# Shaping a minibinder for GTP cyclohydrolase 1

The target is GTP cyclohydrolase 1, and the starting design is a 91-residue minibinder. All structures and binding effects here come from computation, not measurement.

Target sequence: MTLAHSKPNQVNRIDHKLPSLTTTKHPAVSEEEMRQAVRTLLLGLGEDPDREGLKDTPKRVVKALKFLTSGYNQSLEELLNGAVFHEDTNEMVLVRDIDLFSSCEHHILPILGRVHVAYIPDGKVIGLSKIARICEMYGRRLQAQERLTAQIADALQELLKPKGVAVLVEASHLCVVMRGVQKPGAWTSTSALRGEFANDAKTRQEFMSLVQHNPRLR

Starting design: MALEIRIKKEKAEKVFKGIRWVQILPVGGNEVIIGSPNEDGFFSSDDDYIYLEAKSDNLTEDDVEEIKEYYKEYFSDRGIDDDDIEFEIID

Predicted structure:
Amino acid sequence: MTLAHSKPNQVNRIDHKLPSLTTTKHPAVSEEEMRQAVRTLLLGLGEDPDREGLKDTPKRVVKALKFLTSGYNQSLEELLNGAVFHEDTNEMVLVRDIDLFSSCEHHILPILGRVHVAYIPDGKVIGLSKIARICEMYGRRLQAQERLTAQIADALQELLKPKGVAVLVEASHLCVVMRGVQKPGAWTSTSALRGEFANDAKTRQEFMSLVQHNPRLR
Amino acid sequence: MALEIRIKKEKAEKVFKGIRWVQILPVGGNEVIIGSPNEDGFFSSDDDYIYLEAKSDNLTEDDVEEIKEYYKEYFSDRGIDDDDIEFEIID
Repeated sequence: MTLAHSKPNQVNRIDHKLPSLTTTKHPAVSEEEMRQAVRTLLLGLGEDPDREGLKDTPKRVVKALKFLTSGYNQSLEELLNGAVFHEDTNEMVLVRDIDLFSSCEHHILPILGRVHVAYIPDGKVIGLSKIARICEMYGRRLQAQERLTAQIADALQELLKPKGVAVLVEASHLCVVMRGVQKPGAWTSTSALRGEFANDAKTRQEFMSLVQHNPRLR
Repeated sequence: MALEIRIKKEKAEKVFKGIRWVQILPVGGNEVIIGSPNEDGFFSSDDDYIYLEAKSDNLTEDDVEEIKEYYKEYFSDRGIDDDDIEFEIID
């Protein structure tokens, strides 16, 4: 994998556009239709959606769900906004304890946790805040933790063509905390490893030792 | 003592697609670690199954039943039915 694609100066932008994120769209649904769906759910739960405490709940639920799924409206191209730089460093870049607020696709219930990201540059670096925003973009979708983890790793691999990428997601799933088997304290750790992190045990162990944390949400 | 969890490979790959996965589950006042039996954290598999182990210092029969119940529901949410999963106590 080579990074000699663009070398004009010390502050570099990606000289080519990233592939467009292609989404399959269903017919548009109005916000009013969304609010009516929530009202129908309230009626199905045996509630009175016209009582004072619930009369605005459909509007609030739609607004909250749109915020929590706002990552669908973002693209890597827009998020980058040219903030990939050419840098001649071989040292691991590590960002720990990025907040994760996501929603499980199984029940639309919270996934709460944190993300740890590392990469070993091969000519390209990205601003540290952009790493957190990439995690947020994928987290603000209906997710499976396993897929979220892979998506972040694959995005960094594509953007930076690094020598390696490591992504660790640690989260609690309220769908098993507050319902089902009801296991407060259940904790899931997923990692996606690419390049040197996948192929070299010492590099992998260094990452794991640096990100080892209490497994519970703090 | 350990509890082995075997999941039909075709079903498990939809969930574990190229990642390392570990859960910590509070059972019987202890934390049980569930994940790959391999030290490097990558899954072992054969032609038919992907393997997980549930490990703790001391698993009781009640602990094992609780773990089984948890994983039946956990995997059911992910399209893995009870007949795709096998549980076995190992030493």

The binder's second strand lies along a target strand, with R20, V22 and I24 forming backbone hydrogen bonds to target S191, S189 and W187. Its second helix reaches target H106, H107, E146 and the loop from R179 to K183.

Each mutant is built from the running best and compared with it. Residues belong to the binder unless marked as the target's.

## 1. What do Y70K and R78N do in the second helix?

Result: The modelled interaction gets much weaker. Y70 lay against target V176, V181 and K183, and R78 against target H106. The mutant has no reliable placement, so its contacts are unknown, though lysine plausibly suits that valine patch poorly.

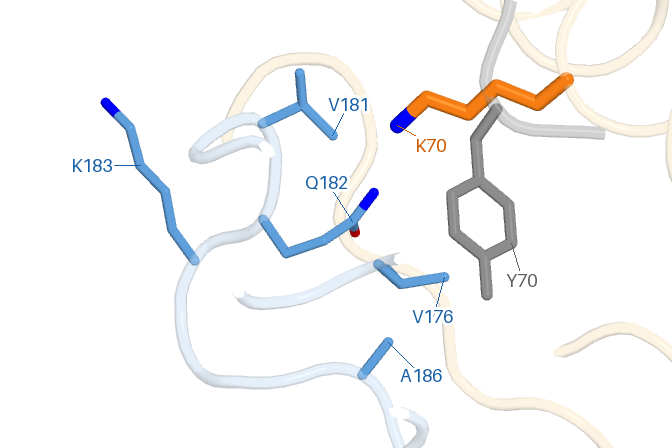
Y70K near target V176, V181 and K183, with the old side chain gray, the new one orange and target residues blue. Only one of the repeated predictions is pictured each time, with dashes for its possible hydrogen bonds; a bond that most other predictions lack is treated as absent in the text.

## 2. How does a mutant with V15A, V27T and Y74H fare?

Result: It is far less likely to bind, by the model. V15 in the first helix touched target E146, Y74 hydrogen-bonded to it, and V27 grazed target K183. Smaller side chains may leave E146 poorly covered, but the mutant's position is too uncertain to tell.

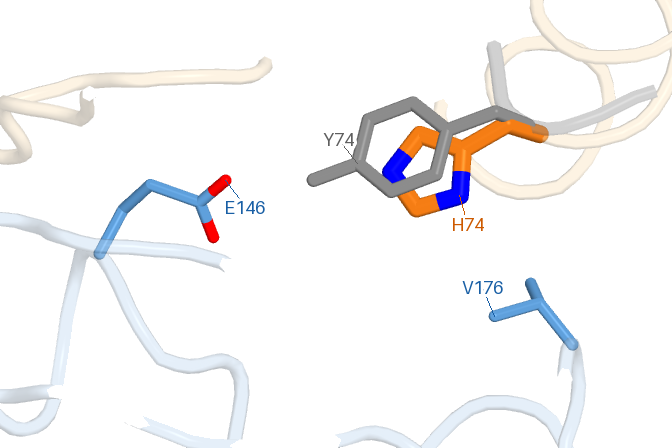
Y74H, overlaid on the earlier design's pose, with target E146 and V176.

## 3. What follows from K17D, V22I and Y70K?

Result: The predicted effect is strongly negative. Loop position 17 stays off the target, and I22 keeps the strand pairing. K70 touches only target V181, giving up V176 and K183. Both Y70K mutants do badly, which suggests the ring matters, although neither isolates it.

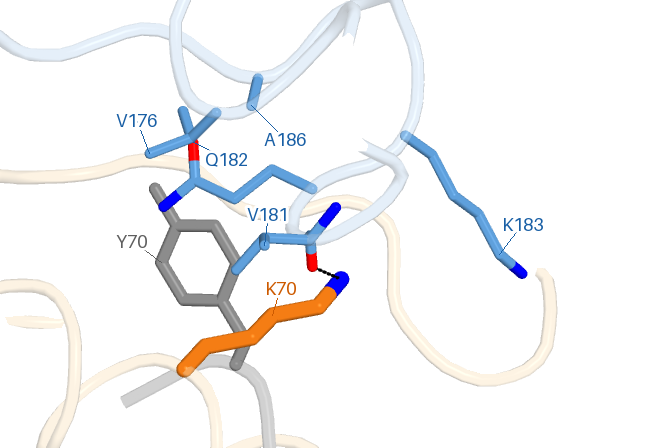
Y70K beside target V176, V181 and K183.

## 4. What happens with W21I and I24M on the pairing strand?

Result: This mutant outperforms in silico and becomes the running best. I21 loses tryptophan's hydrogen bond to target E146 but still rests on target T188 and T190. M24 keeps its hold on target W187, which V22 now touches too. Compact, branched isoleucine may fit the threonines better, though either replacement could be responsible.

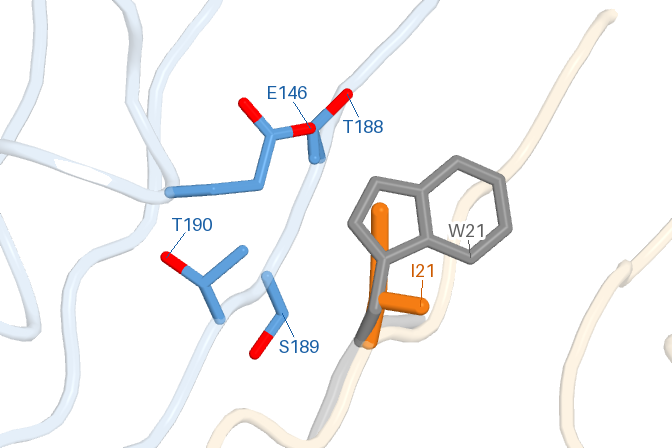
W21I with target E146, T188 and T190.

## 5. How do V27A and D77T affect the design?

Result: The mutant is expected to be a weaker binder. A27 skims target K183 as valine did, and T77 keeps aspartate's packing and backbone hydrogen bond with target H106. P26 slips off target K183, but the contacts otherwise explain little.

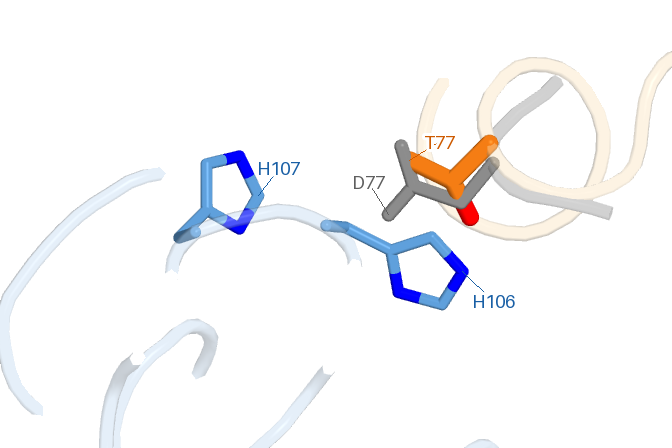
D77T next to target H106 and H107.

## 6. What comes of I21L with Y74E?

Result: The modelled interaction gets weaker. L21 only brushes the target threonines that isoleucine rested on. E74 loses the hydrogen bond to target E146 and brings a negative charge toward that acid. Looser packing or repulsion could be the cause.

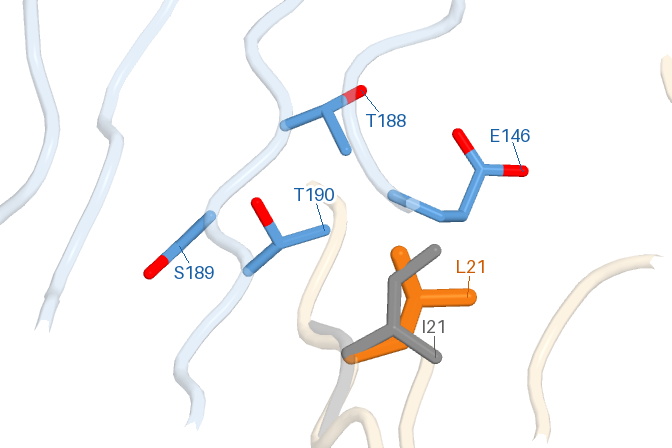
I21L over target T188, S189 and T190.

## 7. What do R20H and E66Q change?

Result: The predicted effect is neutral, and the running best stays. H20 keeps the backbone bond to target S191, shedding both the contact with target L193 and a like-charge approach to target R204. On the second helix, Q66 trades a salt bridge with target K183 for a hydrogen bond. Gains and losses may cancel.

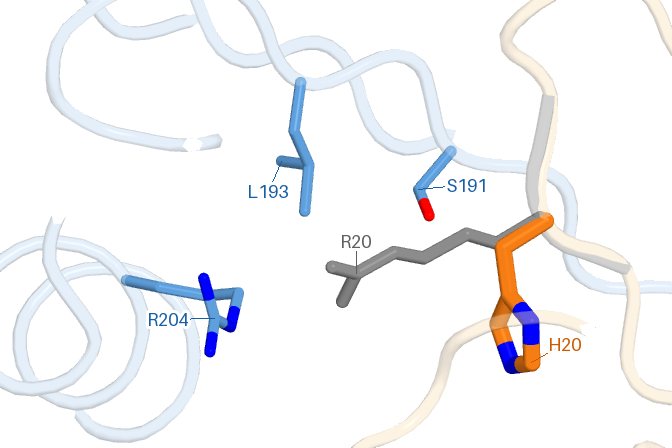
R20H with target S191, L193 and R204.

## 8. How do R20Q, E66M and R78K work together?

Result: They underperform in silico. Q20 keeps its backbone bond but leaves target L193. M66 gives up the salt bridge and lies against target V181 and K183. K78 still pairs with target E146, without arginine's packing there. Several small losses may add up.

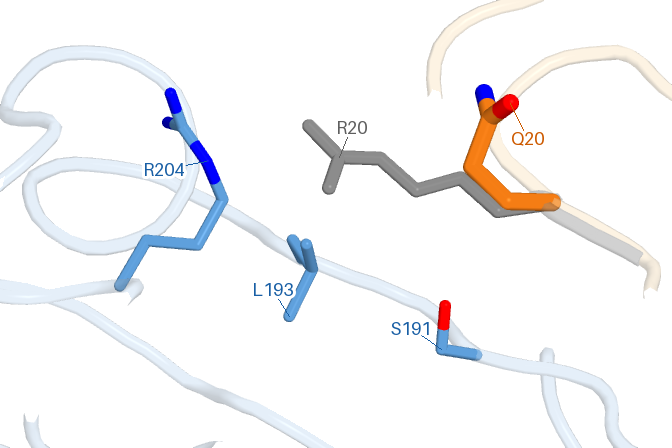
R20Q near target S191, L193 and R204.

## 9. What is the effect of L25M and Y70R?

Result: Binding is less likely, by the model. M25 loses leucine's faint touch on target A186. R70 only skirts target V176 and V181, and Y74's hydrogen bond to target E146 disappears. Again, a flexible, charged side chain seems a poor substitute for the ring.

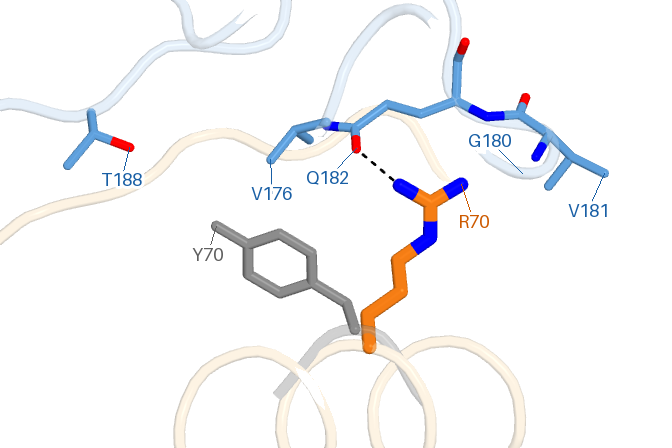
Y70R beside target V176, G180 and V181.

## 10. Where do V15I and E66V lead?

Result: The modelled interaction gets stronger, and both are carried forward. I15 stays against target E146. V66 exchanges the salt bridge to target K183 for contact with target V181, which E69 now touches too. Nonpolar cover for that valine may help, though M66 reached it in a mutant that fared worse.

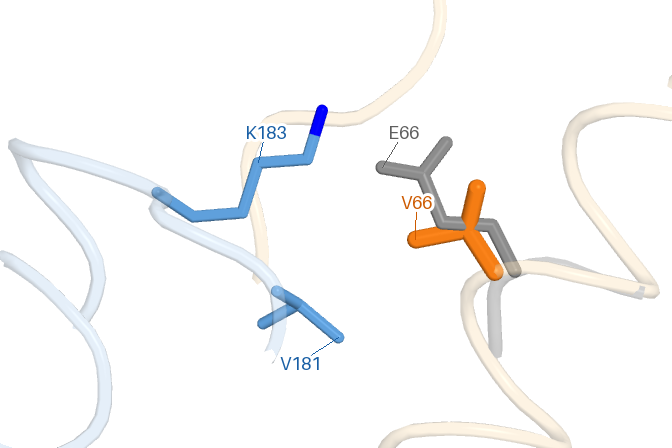
E66V with target V181 and K183.

## 11. What happens when F16S joins R20H?

Result: The predicted effect is negative. S16, in the first helix, loses phenylalanine's contact with target E146, and H20 again leaves target L193. Since R20H was tolerated in mutant 7, removing the bulky phenylalanine is the likelier cause.

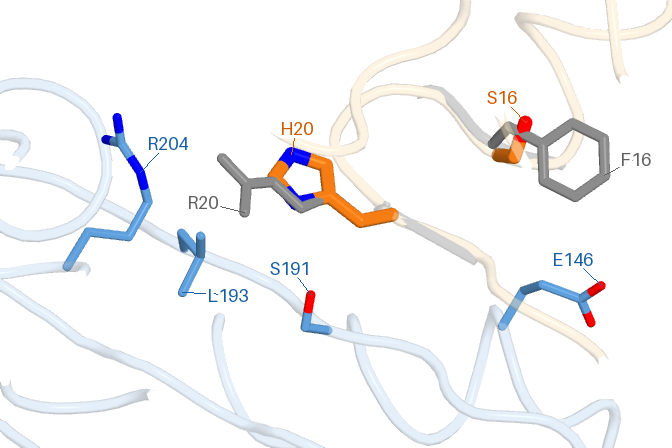
R20H and F16S with target E146, S191, L193 and R204.

## 12. How does the binder respond to F43N, Y74F and D77Y?

Result: It is expected to be a stronger binder, and this becomes the running best. Aspartate 77 touched target H106; tyrosine also reaches target H107 and hydrogen-bonds to it. That ring against the histidines is a plausible source of the gain. F74 gives up the hydrogen bond to target E146, evidently dispensable here. Loop position 43 stays off the target, while neighboring F42 meets target R204.

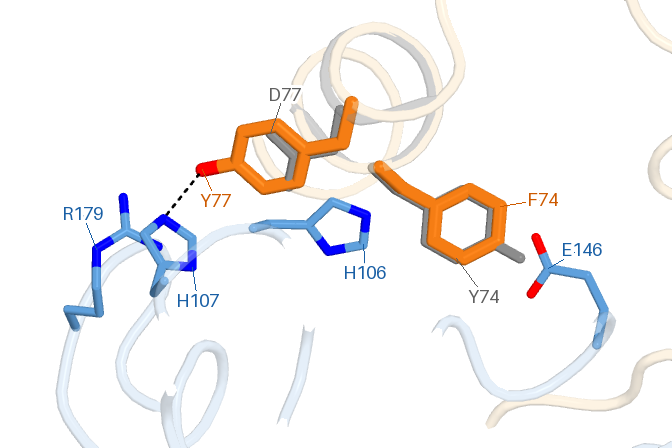
D77Y and Y74F with target H106, H107, E146 and R179.

## 13. What do P26V and Y77D bring?

Result: The mutant underperforms badly in silico. At the end of the pairing strand, proline nestled against target K183, G185 and A186; valine reaches only K183. Restoring aspartate at 77 loses target H107. Either loss could matter.

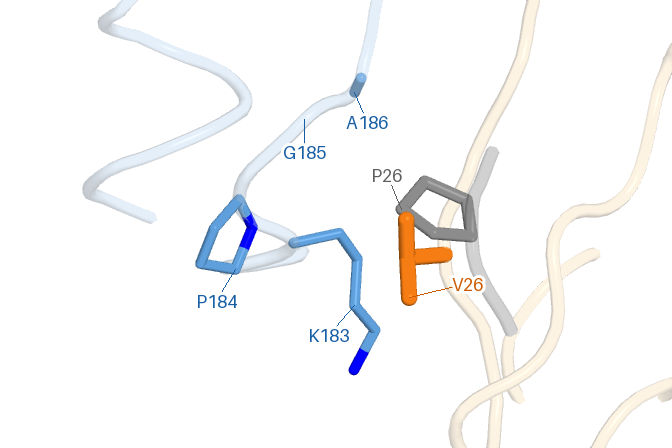
P26V along target K183 to A186.

## 14. What about K14E and Y71L, one in each helix?

Result: The modelled interaction is essentially unchanged, so neither is kept. Neither position touches the target steadily, before or after. Elsewhere, Q23 loses its hydrogen bond to target T188 and L25 gains contact with target K183, with no clear net effect.

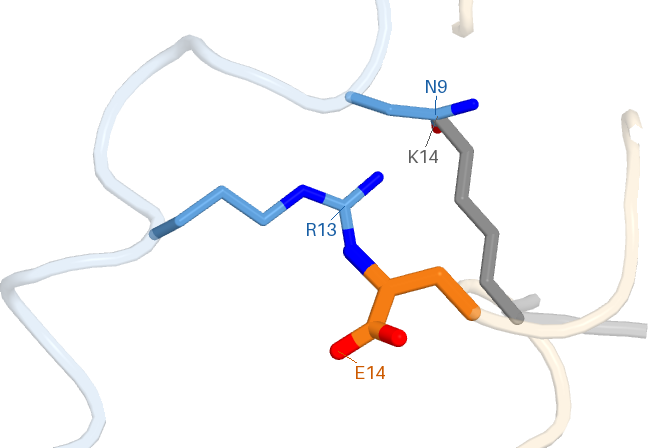
K14E with target N9 and R13.

## 15. How do Q23M and Y70F turn out?

Result: A weaker binder is expected. M23 still lies on target T188, but cannot make glutamine's hydrogen bond. F70 keeps both target valines while lacking tyrosine's hydroxyl. The polar groups may help, although mutant 14 lost that same bond without evident cost.

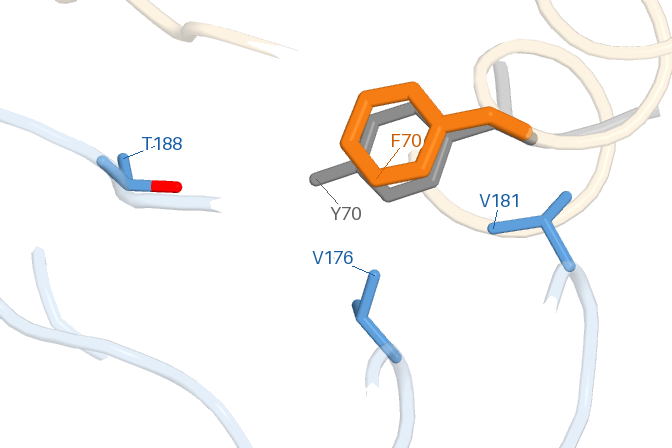
Y70F with target V176, V181 and T188.

## 16. What do I21S and P26Y do to the pairing strand?

Result: The modelled interaction gets much weaker. Small, polar S21 hardly reaches target T190, where isoleucine rested. Bulky Y26 only grazes the target loop that proline fitted. V22 and I33 also leave target W187, suggesting that the strand sits less snugly.

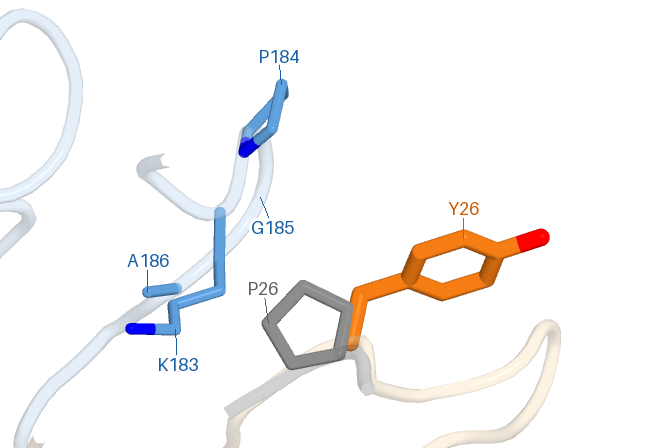
Y26 replacing P26 beside target K183 to A186.

## 17. What is the outcome of K14E, E31K and I67L?

Result: The mutant is less likely to bind, by the model. None of these positions, in the helices and third strand, holds a steady target contact before or after. R20 leaves target L193 and I33 leaves target W187, so the effect may be indirect. K14E was tolerated earlier, which points toward the other replacements.

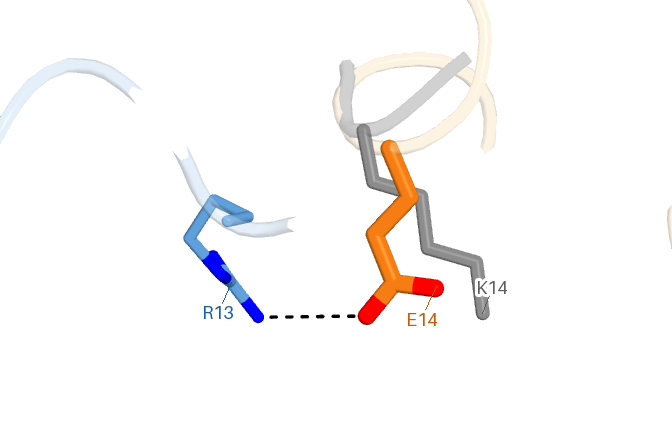
K14E with target R13.

## 18. What results from F42L, E69A and E73V?

Result: The predicted effect is negative. L42 only brushes target R204, where the ring had lain. On the second helix, A69 no longer reaches target V181, and V73 cannot form the salt bridge with target R179. Any of these losses could contribute.

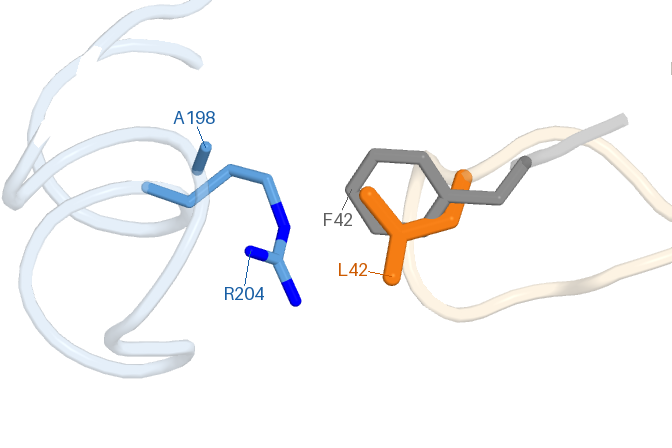
F42L near target A198 and R204.

## What does this target want from a binder?

The overall best is mutant 12, carrying V15I, W21I, I24M, F43N, E66V, Y74F and D77Y. It is expected to be a much stronger binder than the starting design, and its interface is modelled with confidence.

Final design: MALEIRIKKEKAEKIFKGIRIVQMLPVGGNEVIIGSPNEDGFNSSDDDYIYLEAKSDNLTEDDVEVIKEYYKEFFSYRGIDDDDIEFEIID

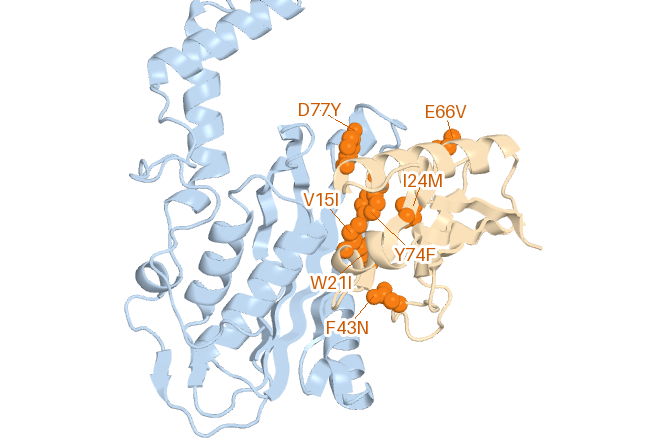
The final complex, with the target pale blue, the binder pale orange and side chains that differ from the start as orange spheres.

Replacements came in groups, so individual preferences are inferences. The predictions favor a strand paired with target W187 to S191, with isoleucine at 21 over target T190, glutamine at 23 on target T188, and nonpolar residues at 22, 24 and 33 around target W187. Proline suits position 26, against the target loop.

On the second helix, they favor valine at 66 and tyrosine at 70 over the target's valine patch, and tyrosine at 77 against target H106 and H107. E73 and R78 supply opposite charges for target R179 and E146. Elsewhere, I15 covers target E146 and F42 lies against target R204.

The predictions argue against positive charge at 70, glutamate at 74, replacing P26, and shrinking F16, I21 or F42.